The target is a sulfurtransferase from an unclassified member of the Hydrogenophilales.

Target sequence: MFIRQATFYHWRSTMSITVNGKTLETDAAGFLVNPNDWSDEVADVLVKEHEKAGHKPLNETARGLIGFFREHYEEKLTHPSMNDLVNELGKHPGESFSDAEAYKKFLYDMFPHGPVQMLCKLAGLPNPGVENQS

Starting binder sequence: NKEEEIQQAIKRILFKLLRALKKRIEANGGDPEKEEKIKELRQILRKNSSFEVLAEVFIEILKLA

A model of the two together, with the target as the first chain:
Amino acid sequence: MFIRQATFYHWRSTMSITVNGKTLETDAAGFLVNPNDWSDEVADVLVKEHEKAGHKPLNETARGLIGFFREHYEEKLTHPSMNDLVNELGKHPGESFSDAEAYKKFLYDMFPHGPVQMLCKLAGLPNPGVENQS
Amino acid sequence: NKEEEIQQAIKRILFKLLRALKKRIEANGGDPEKEEKIKELRQILRKNSSFEVLAEVFIEILKLA
Repeated sequence: MFIRQATFYHWRSTMSITVNGKTLETDAAGFLVNPNDWSDEVADVLVKEHEKAGHKPLNETARGLIGFFREHYEEKLTHPSMNDLVNELGKHPGESFSDAEAYKKFLYDMFPHGPVQMLCKLAGLPNPGVENQS
Repeated sequence: NKEEEIQQAIKRILFKLLRALKKRIEANGGDPEKEEKIKELRQILRKNSSFEVLAEVFIEILKLA
């Protein structure tokens, strides 16, 4: 109890998640400090925390995008762009412009505060910051 | 240093191979045992980049192919 009252030097340890009994550190926004700690089990916890914070529950399509972000990061060391994300959702050769705009609408309906930033968080990637992808 | 750069480059290649293998397995109707092994290999790569581990993961990928 009193250890928490003297928590000035423990401030960062109050931001964490627990996965299978293991405590993993996050920043204040909920991003994993170490991207290498991520696993499917960690993703499940991050999704539950996302929904408990009042965000829209993820459908199967949105859950699949977490895996896409993770694979992209592990192969290229960067997060997908918005265009990469729209292309992944489309997966159709010669897709029309209106289809691309419909996928952007889906993304912002699912993640109103920013699809790229929220998917980075759920996929255990570094926080992209306030970067806006068009 | 150059050793770490080479290790990271190999690691990225192995992640690409694991993704390609997963897609082939899915296209062939899926295989839960192989899919679980791929998840294990990805986790090993997240935690360790030594040349010994990279070689072992590559051998395991070949066994799944």

All structures and effects on binding described here are computed rather than measured, and they may be mistaken.

The first variant introduces F15->W/K23->Y/R42->E into the starting binder, which serves as the incumbent. In helix 1, F15 packs against target E74 and K23 has no stable contact; in helix 2, R42 forms a salt bridge with target E74. Following these substitutions, the binder is predicted to bind much less tightly. No reliable pose emerges. Placing a glutamate opposite E74 plausibly turns attraction into repulsion, although the bulkier aromatics may contribute.

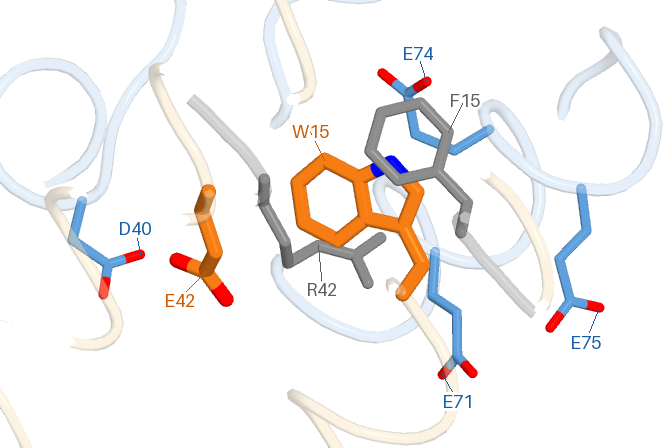
F15->W and R42->E near target D40, E71, E74 and E75, with old side chains gray, new ones orange and target residues blue. Dashes in these pictures mark polar contacts in a single prediction; a bond that most other predictions lack is treated as absent in the text.

F15->L/R19->K alters the ring that rests on target E74 and the helix 1 arginine that packs against target E71 and E75, pairing with the latter. When placed in the incumbent, these substitutions shift predicted binding sharply downward. The complex cannot be modelled with confidence. Hydrophobicity and charge are conserved, so the flat shape of the ring or the reach of the guanidinium group may matter.

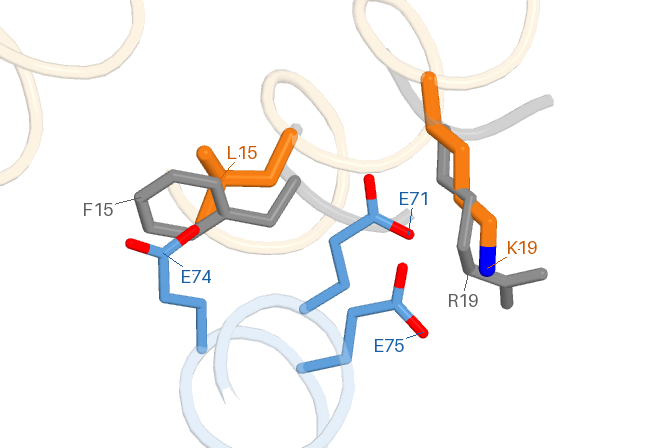
R19->K and F15->L near target E71, E74 and E75.

R12->Q/F15->Y/R42->L replaces R12, which lies against target E75 and L77, along with both F15 and R42 at target E74. The prediction is that this renders the binder far less potent at binding. Its placement becomes uncertain. Leucine cannot form the salt bridge, and tyrosine adds a hydroxyl that may fit poorly, but these effects cannot be separated.

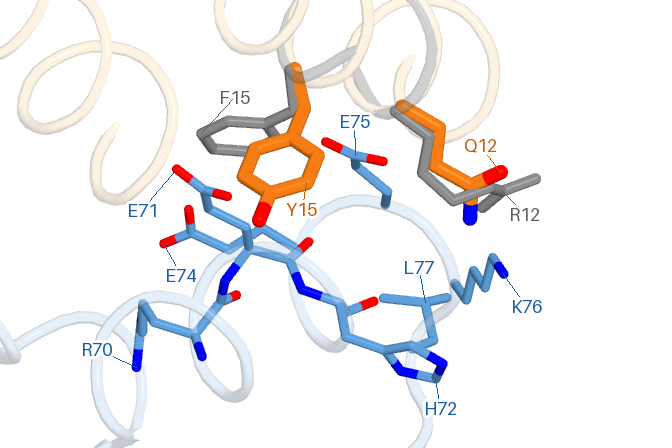
F15->Y and R12->Q, overlaid on the earlier pose, near target R70, E71, E74, E75 and L77.

K11->R/R12->A changes neighbors in helix 1: K11 has no persistent contact, while R12 meets target E75 and L77. As a result, predicted affinity is gained, and this variant becomes the incumbent. R11 grazes target N36, and A12 still packs against E75 but no longer reaches L77. Binder K47 loses a hydrogen bond to the target N36 backbone. The contacts do not readily explain the gain, but they suggest that touching L77 is dispensable.

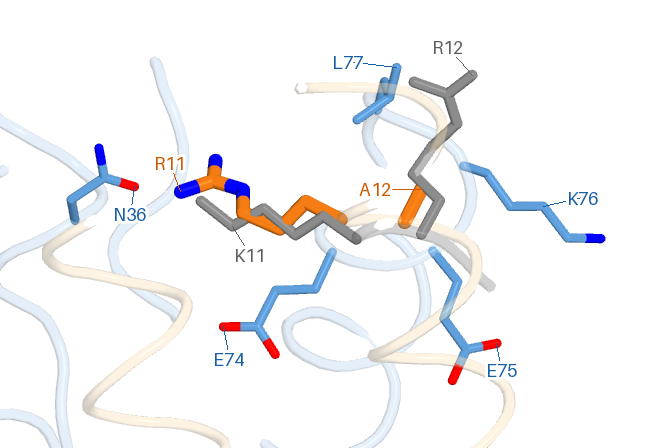
R12->A and K11->R near target N36, E74, E75 and L77.

The binder is next changed by R11->N/F15->Q/K22->R. R11 and K22 lightly touch target N36 and E71, respectively, and F15 lies on target E74. What follows for binding is severe predicted impairment, with no dependable pose. Glutamine may be a poor replacement for a ring that can cover the aliphatic part of a glutamate, though the other substitutions confound this reading.

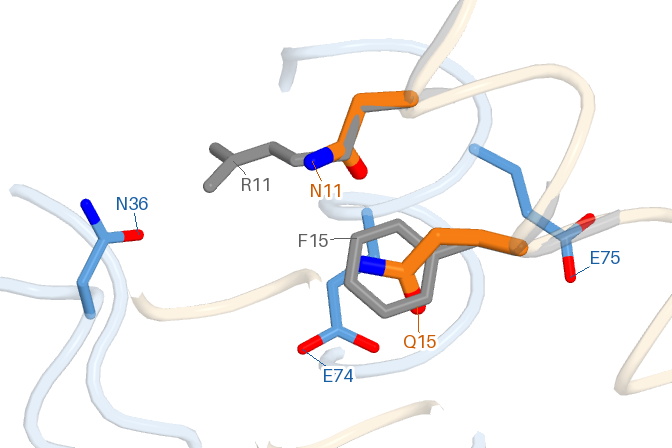
F15->Q and R11->N, overlaid on the earlier pose, near target N36, E74 and E75.

R11->N/R46->H pairs the same shortening near target N36 with a change in helix 2. There, R46 packs against target N36 and W38, hydrogen-bonds to N36 through a backbone group, and forms a salt bridge with target E74 despite the nearby positive charge of target R70. This binder is expected to bind far less tightly than the incumbent. No convincing pose is found. Histidine, being shorter and mostly neutral, probably cannot both cover W38 and pair with E74.

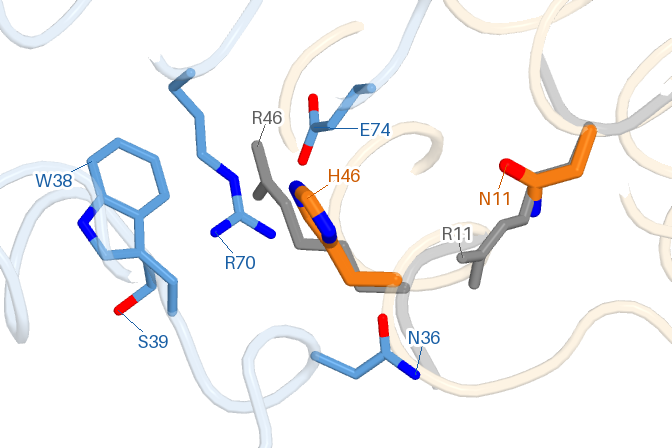
R46->H and R11->N, overlaid on the earlier pose, near target N36, W38, S39, R70 and E74.

E26->R/L45->A/L54->Q changes one residue in each of the three helices, none in sustained contact with the target. Placed in the incumbent, the set shifts modelled binding very unfavorably, and the pose is unresolved. Direct contacts offer no explanation. The leucines may belong to the binder's core, where a cavity or a polar amide could unsettle the helical bundle.

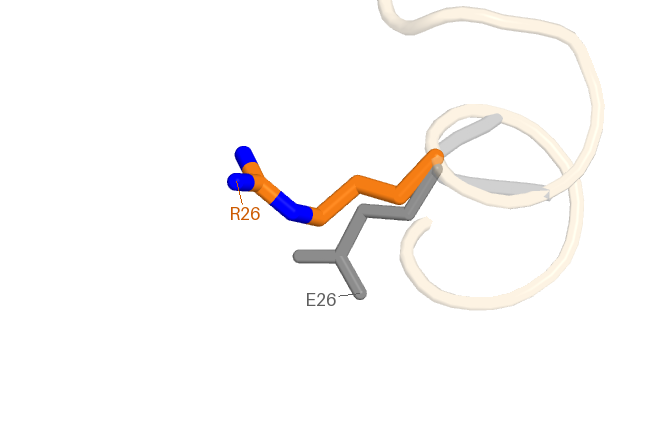
E26->R, overlaid on the earlier pose, with no target residue close enough to draw.

F15->L/K16->F/K47->M affects the helix 1 residues resting on target E74 and E75, as well as K47 in helix 2, which pairs with target D37 and lies near target K22. According to the prediction, it may render the binder much less potent at binding. No trustworthy arrangement results. Removing two positive charges beside acidic residues is a likely cost, on top of losing the F15 ring.

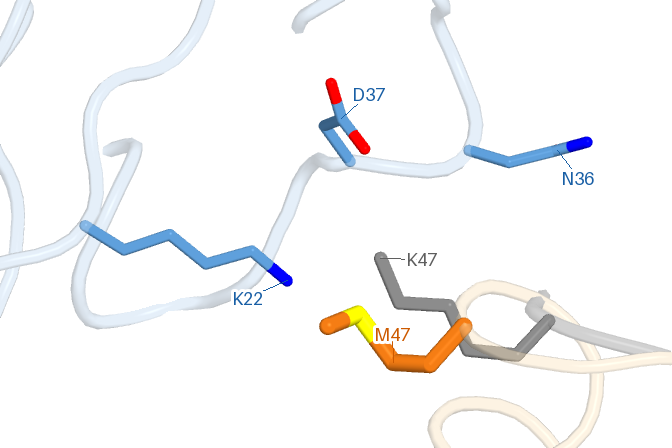
K47->M near target K22, N36 and D37.

R19->A/R42->V removes the arginines that form salt bridges with target E75 and E74, respectively; R19 also packs against target E71. As a result, a large amount of predicted affinity is lost. The binder has no well-defined position. Small nonpolar side chains presumably leave this cluster of glutamates short of charge partners.

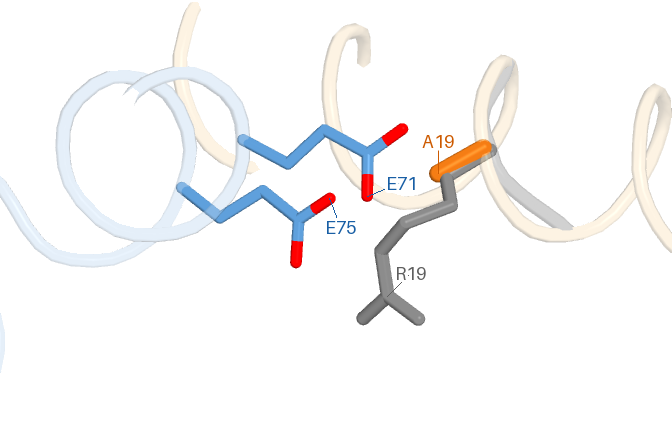
R19->A, overlaid on the earlier pose, near target E71 and E75.

The binder is changed by A12->K/Q43->V, where A12 sits against target E75 and Q43, in helix 2, skims target W38 and S39. The predicted consequence is marked impairment, without a credible pose. Added positive charge near the acidic surface is evidently not sufficient in the model. Position 12 may prefer a small residue, or the β-branched valine may weaken helix 2.

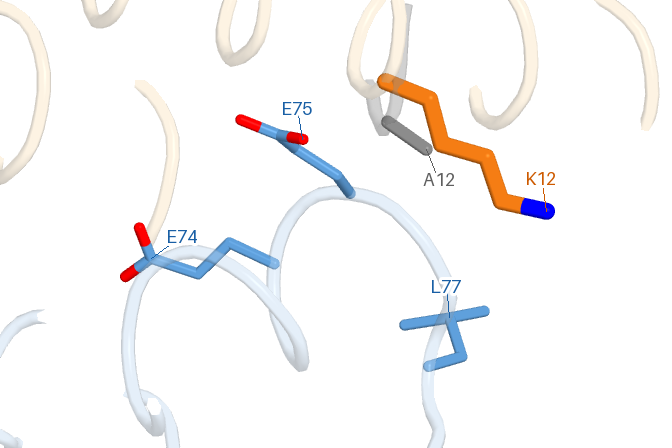
A12->K near target E74, E75 and L77.

K37->R/R42->K exchanges basic residues in helix 2. Binder K37 makes no lasting contact, whereas R42 pairs with target E74. Following these substitutions, the binder is predicted to bind more tightly, and it becomes the incumbent. R37 remains out of contact, and K42 gives up E74 to brush target E71. The E74 salt bridge from this position thus appears optional, although positive charge may still be useful. The contacts do not show which substitution brings the gain.

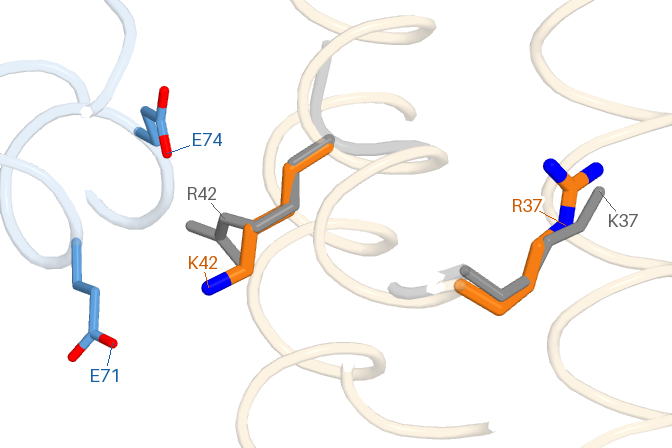
R42->K and K37->R near target E71 and E74.

R46->M/K47->H replaces the arginine that lies on target W38 and pairs with target E74, and the lysine that pairs with target D37. In the incumbent, these substitutions shift computed binding strongly for the worse. No pose is well supported. Methionine might preserve some packing on the tryptophan, but neither new residue is likely to sustain a salt bridge.

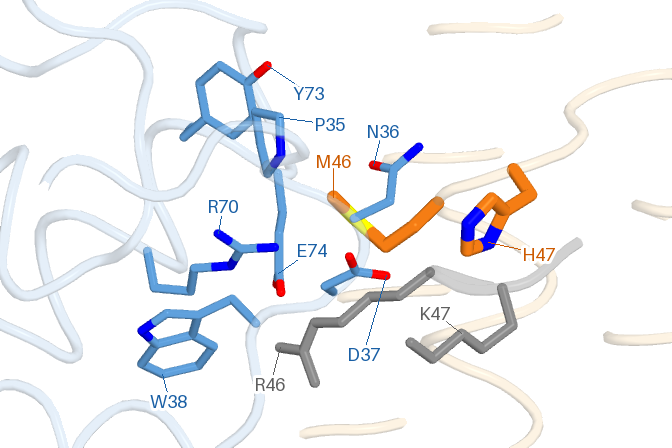
R46->M and K47->H near target N36, D37, W38, R70 and E74.

A12->R/K16->R/K47->V alters A12 and K16, both against target E75, and K47, the partner of target D37. This may render the binder far less potent, as judged by predicted binding. R12 regains target L77, and R16 packs against E75 and hydrogen-bonds to its backbone, while V47 only grazes target N36. Losing the D37 salt bridge probably outweighs the added contacts, though restoring bulk at position 12 could itself be unfavorable.

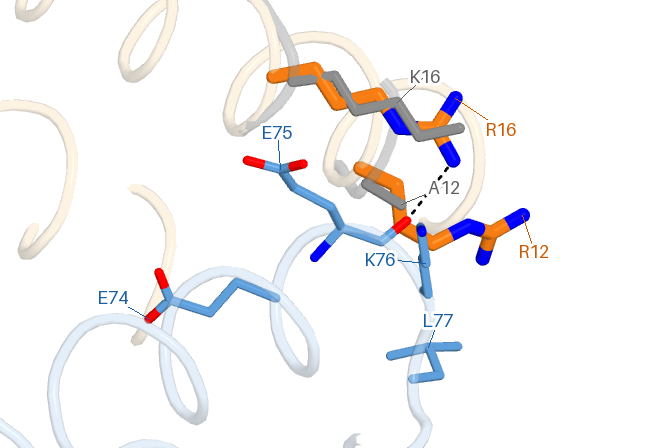
A12->R and K16->R near target E74, E75, K76 and L77.

I13->K/K22->R/I59->K changes two binder residues in helix 1 and one in helix 3, none of which holds a steady target contact in the incumbent. As a result, affinity is predicted to be gained, and the substitutions are carried forward. R22 forms a salt bridge with target E71, while K13 and K59 stay out of contact. Arginine's reach is a plausible cause, as is greater overall positive charge. K22->R also appeared in the much weaker prediction with R11->N/F15->Q, so it apparently cannot offset those changes.

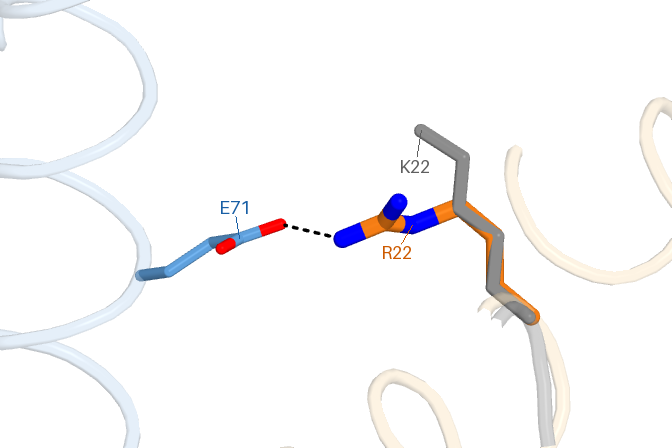
K22->R near target E71.

The binder is changed by R11->L/K16->P/R19->H. R11 now hydrogen-bonds to target N36, K16 rests on target E75, and R19 spans target E71 and E75. What follows is a steep predicted decline in binding, with the pose left uncertain. Proline probably distorts helix 1, and the other substitutions likely forfeit the N36 hydrogen bond and the E75 salt bridge.

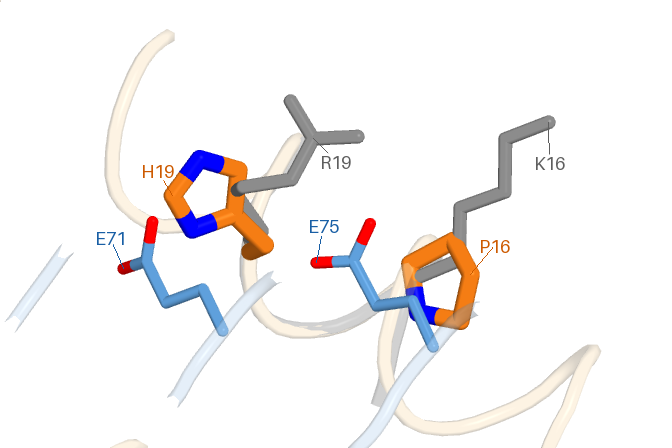
R19->H and K16->P, overlaid on the earlier pose, near target E71 and E75.

F15->N/Q43->V/R46->S replaces both F15 and R46 at target E74, together with Q43 at the edge of target W38 and S39. Following this change, the binder is expected to bind much less tightly. The model settles on no reliable pose. Asparagine and serine seem too small to replace the packing on E74 and W38, and serine offers E74 no countercharge.

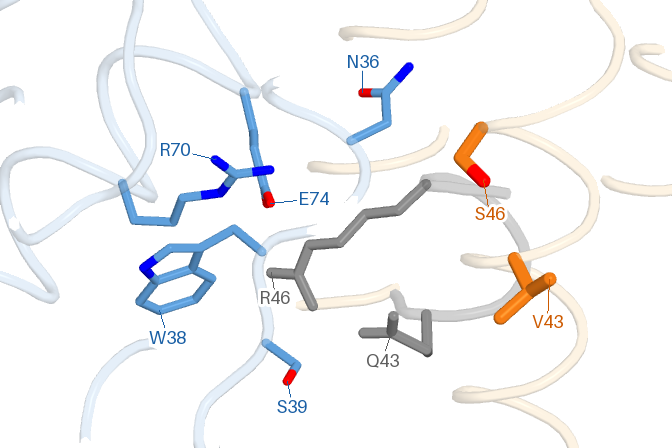
R46->S and Q43->V near target N36, W38, S39, R70 and E74.

K23->E/V53->T alters residues in helices 1 and 3 that have no regular contact with the target. When placed in the incumbent, the pair leaves predicted binding about where it was, and it is not adopted. Neither new residue engages the target, although binder Q43 now packs against target S39. Even a charge reversal seems tolerable here, suggesting that the location of a charge matters more than the total.

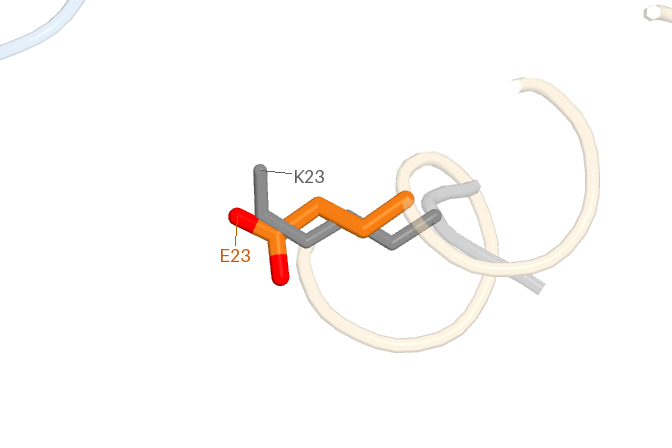
K23->E, with no target residue close enough to draw.

R11->E/R22->Y/K47->E changes three basic binder residues. R11 hydrogen-bonds to target N36, R22 pairs with target E71, and K47 pairs with target D37 while again hydrogen-bonding to the N36 backbone. The set is predicted to render the binder far less potent at binding, and no dependable pose remains. E47 would probably repel D37, and tyrosine cannot balance the charge of E71.

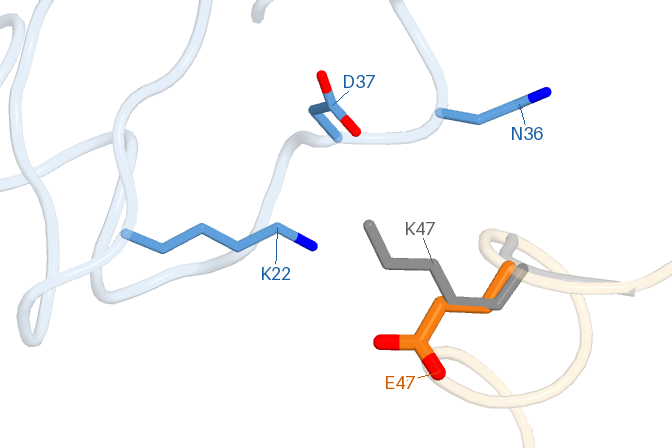
K47->E, overlaid on the earlier pose, near target K22, N36 and D37.

The best design carries K11->R/R12->A/I13->K/K22->R/K37->R/R42->K/I59->K. It is predicted to bind far better than the starting binder, with a confidently modelled interface in which K42 now forms a salt bridge with target E71.

Final binder sequence: NKEEEIQQAIRAKLFKLLRALRKRIEANGGDPEKEERIKELKQILRKNSSFEVLAEVFKEILKLA

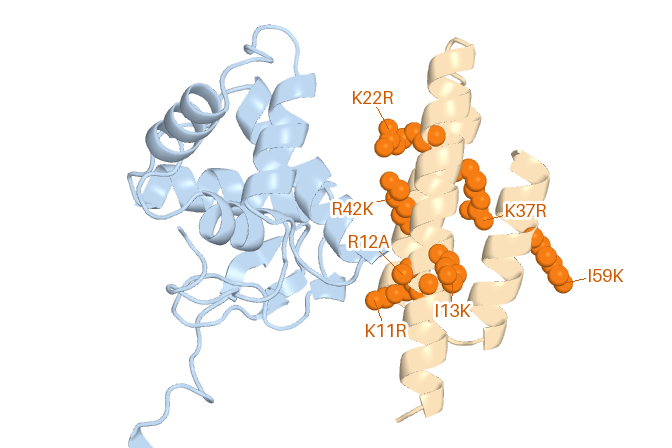
The final complex, with the target pale blue, the binder pale orange and side chains that differ from the start as orange spheres.

For this target, the predictions favor long, positively charged side chains on binder helices 1 and 2, directed at the helical glutamates E71, E74 and E75 and at D37. Binder R19 pairs with target E75, R22 and K42 with E71, R46 with E74, and K47 with D37. Packing supplements these charges: binder F15 lies on target E74, A12 and K16 on E75, and R46 on W38. Binder R11 and K47 add hydrogen bonds to target N36.

The predictions favor keeping F15, R19, R46 and K47, since every variant that replaces one of them fares much worse, even when the replacement is chemically similar. Alanine suffices at position 12, and position 42 accepts either basic residue. The models disfavor acidic or neutral replacements at the salt bridges, proline within helix 1, valine at position 43, and small or polar residues in place of the presumed core leucines. Because every variant combines substitutions, each of these position-specific preferences remains an inference.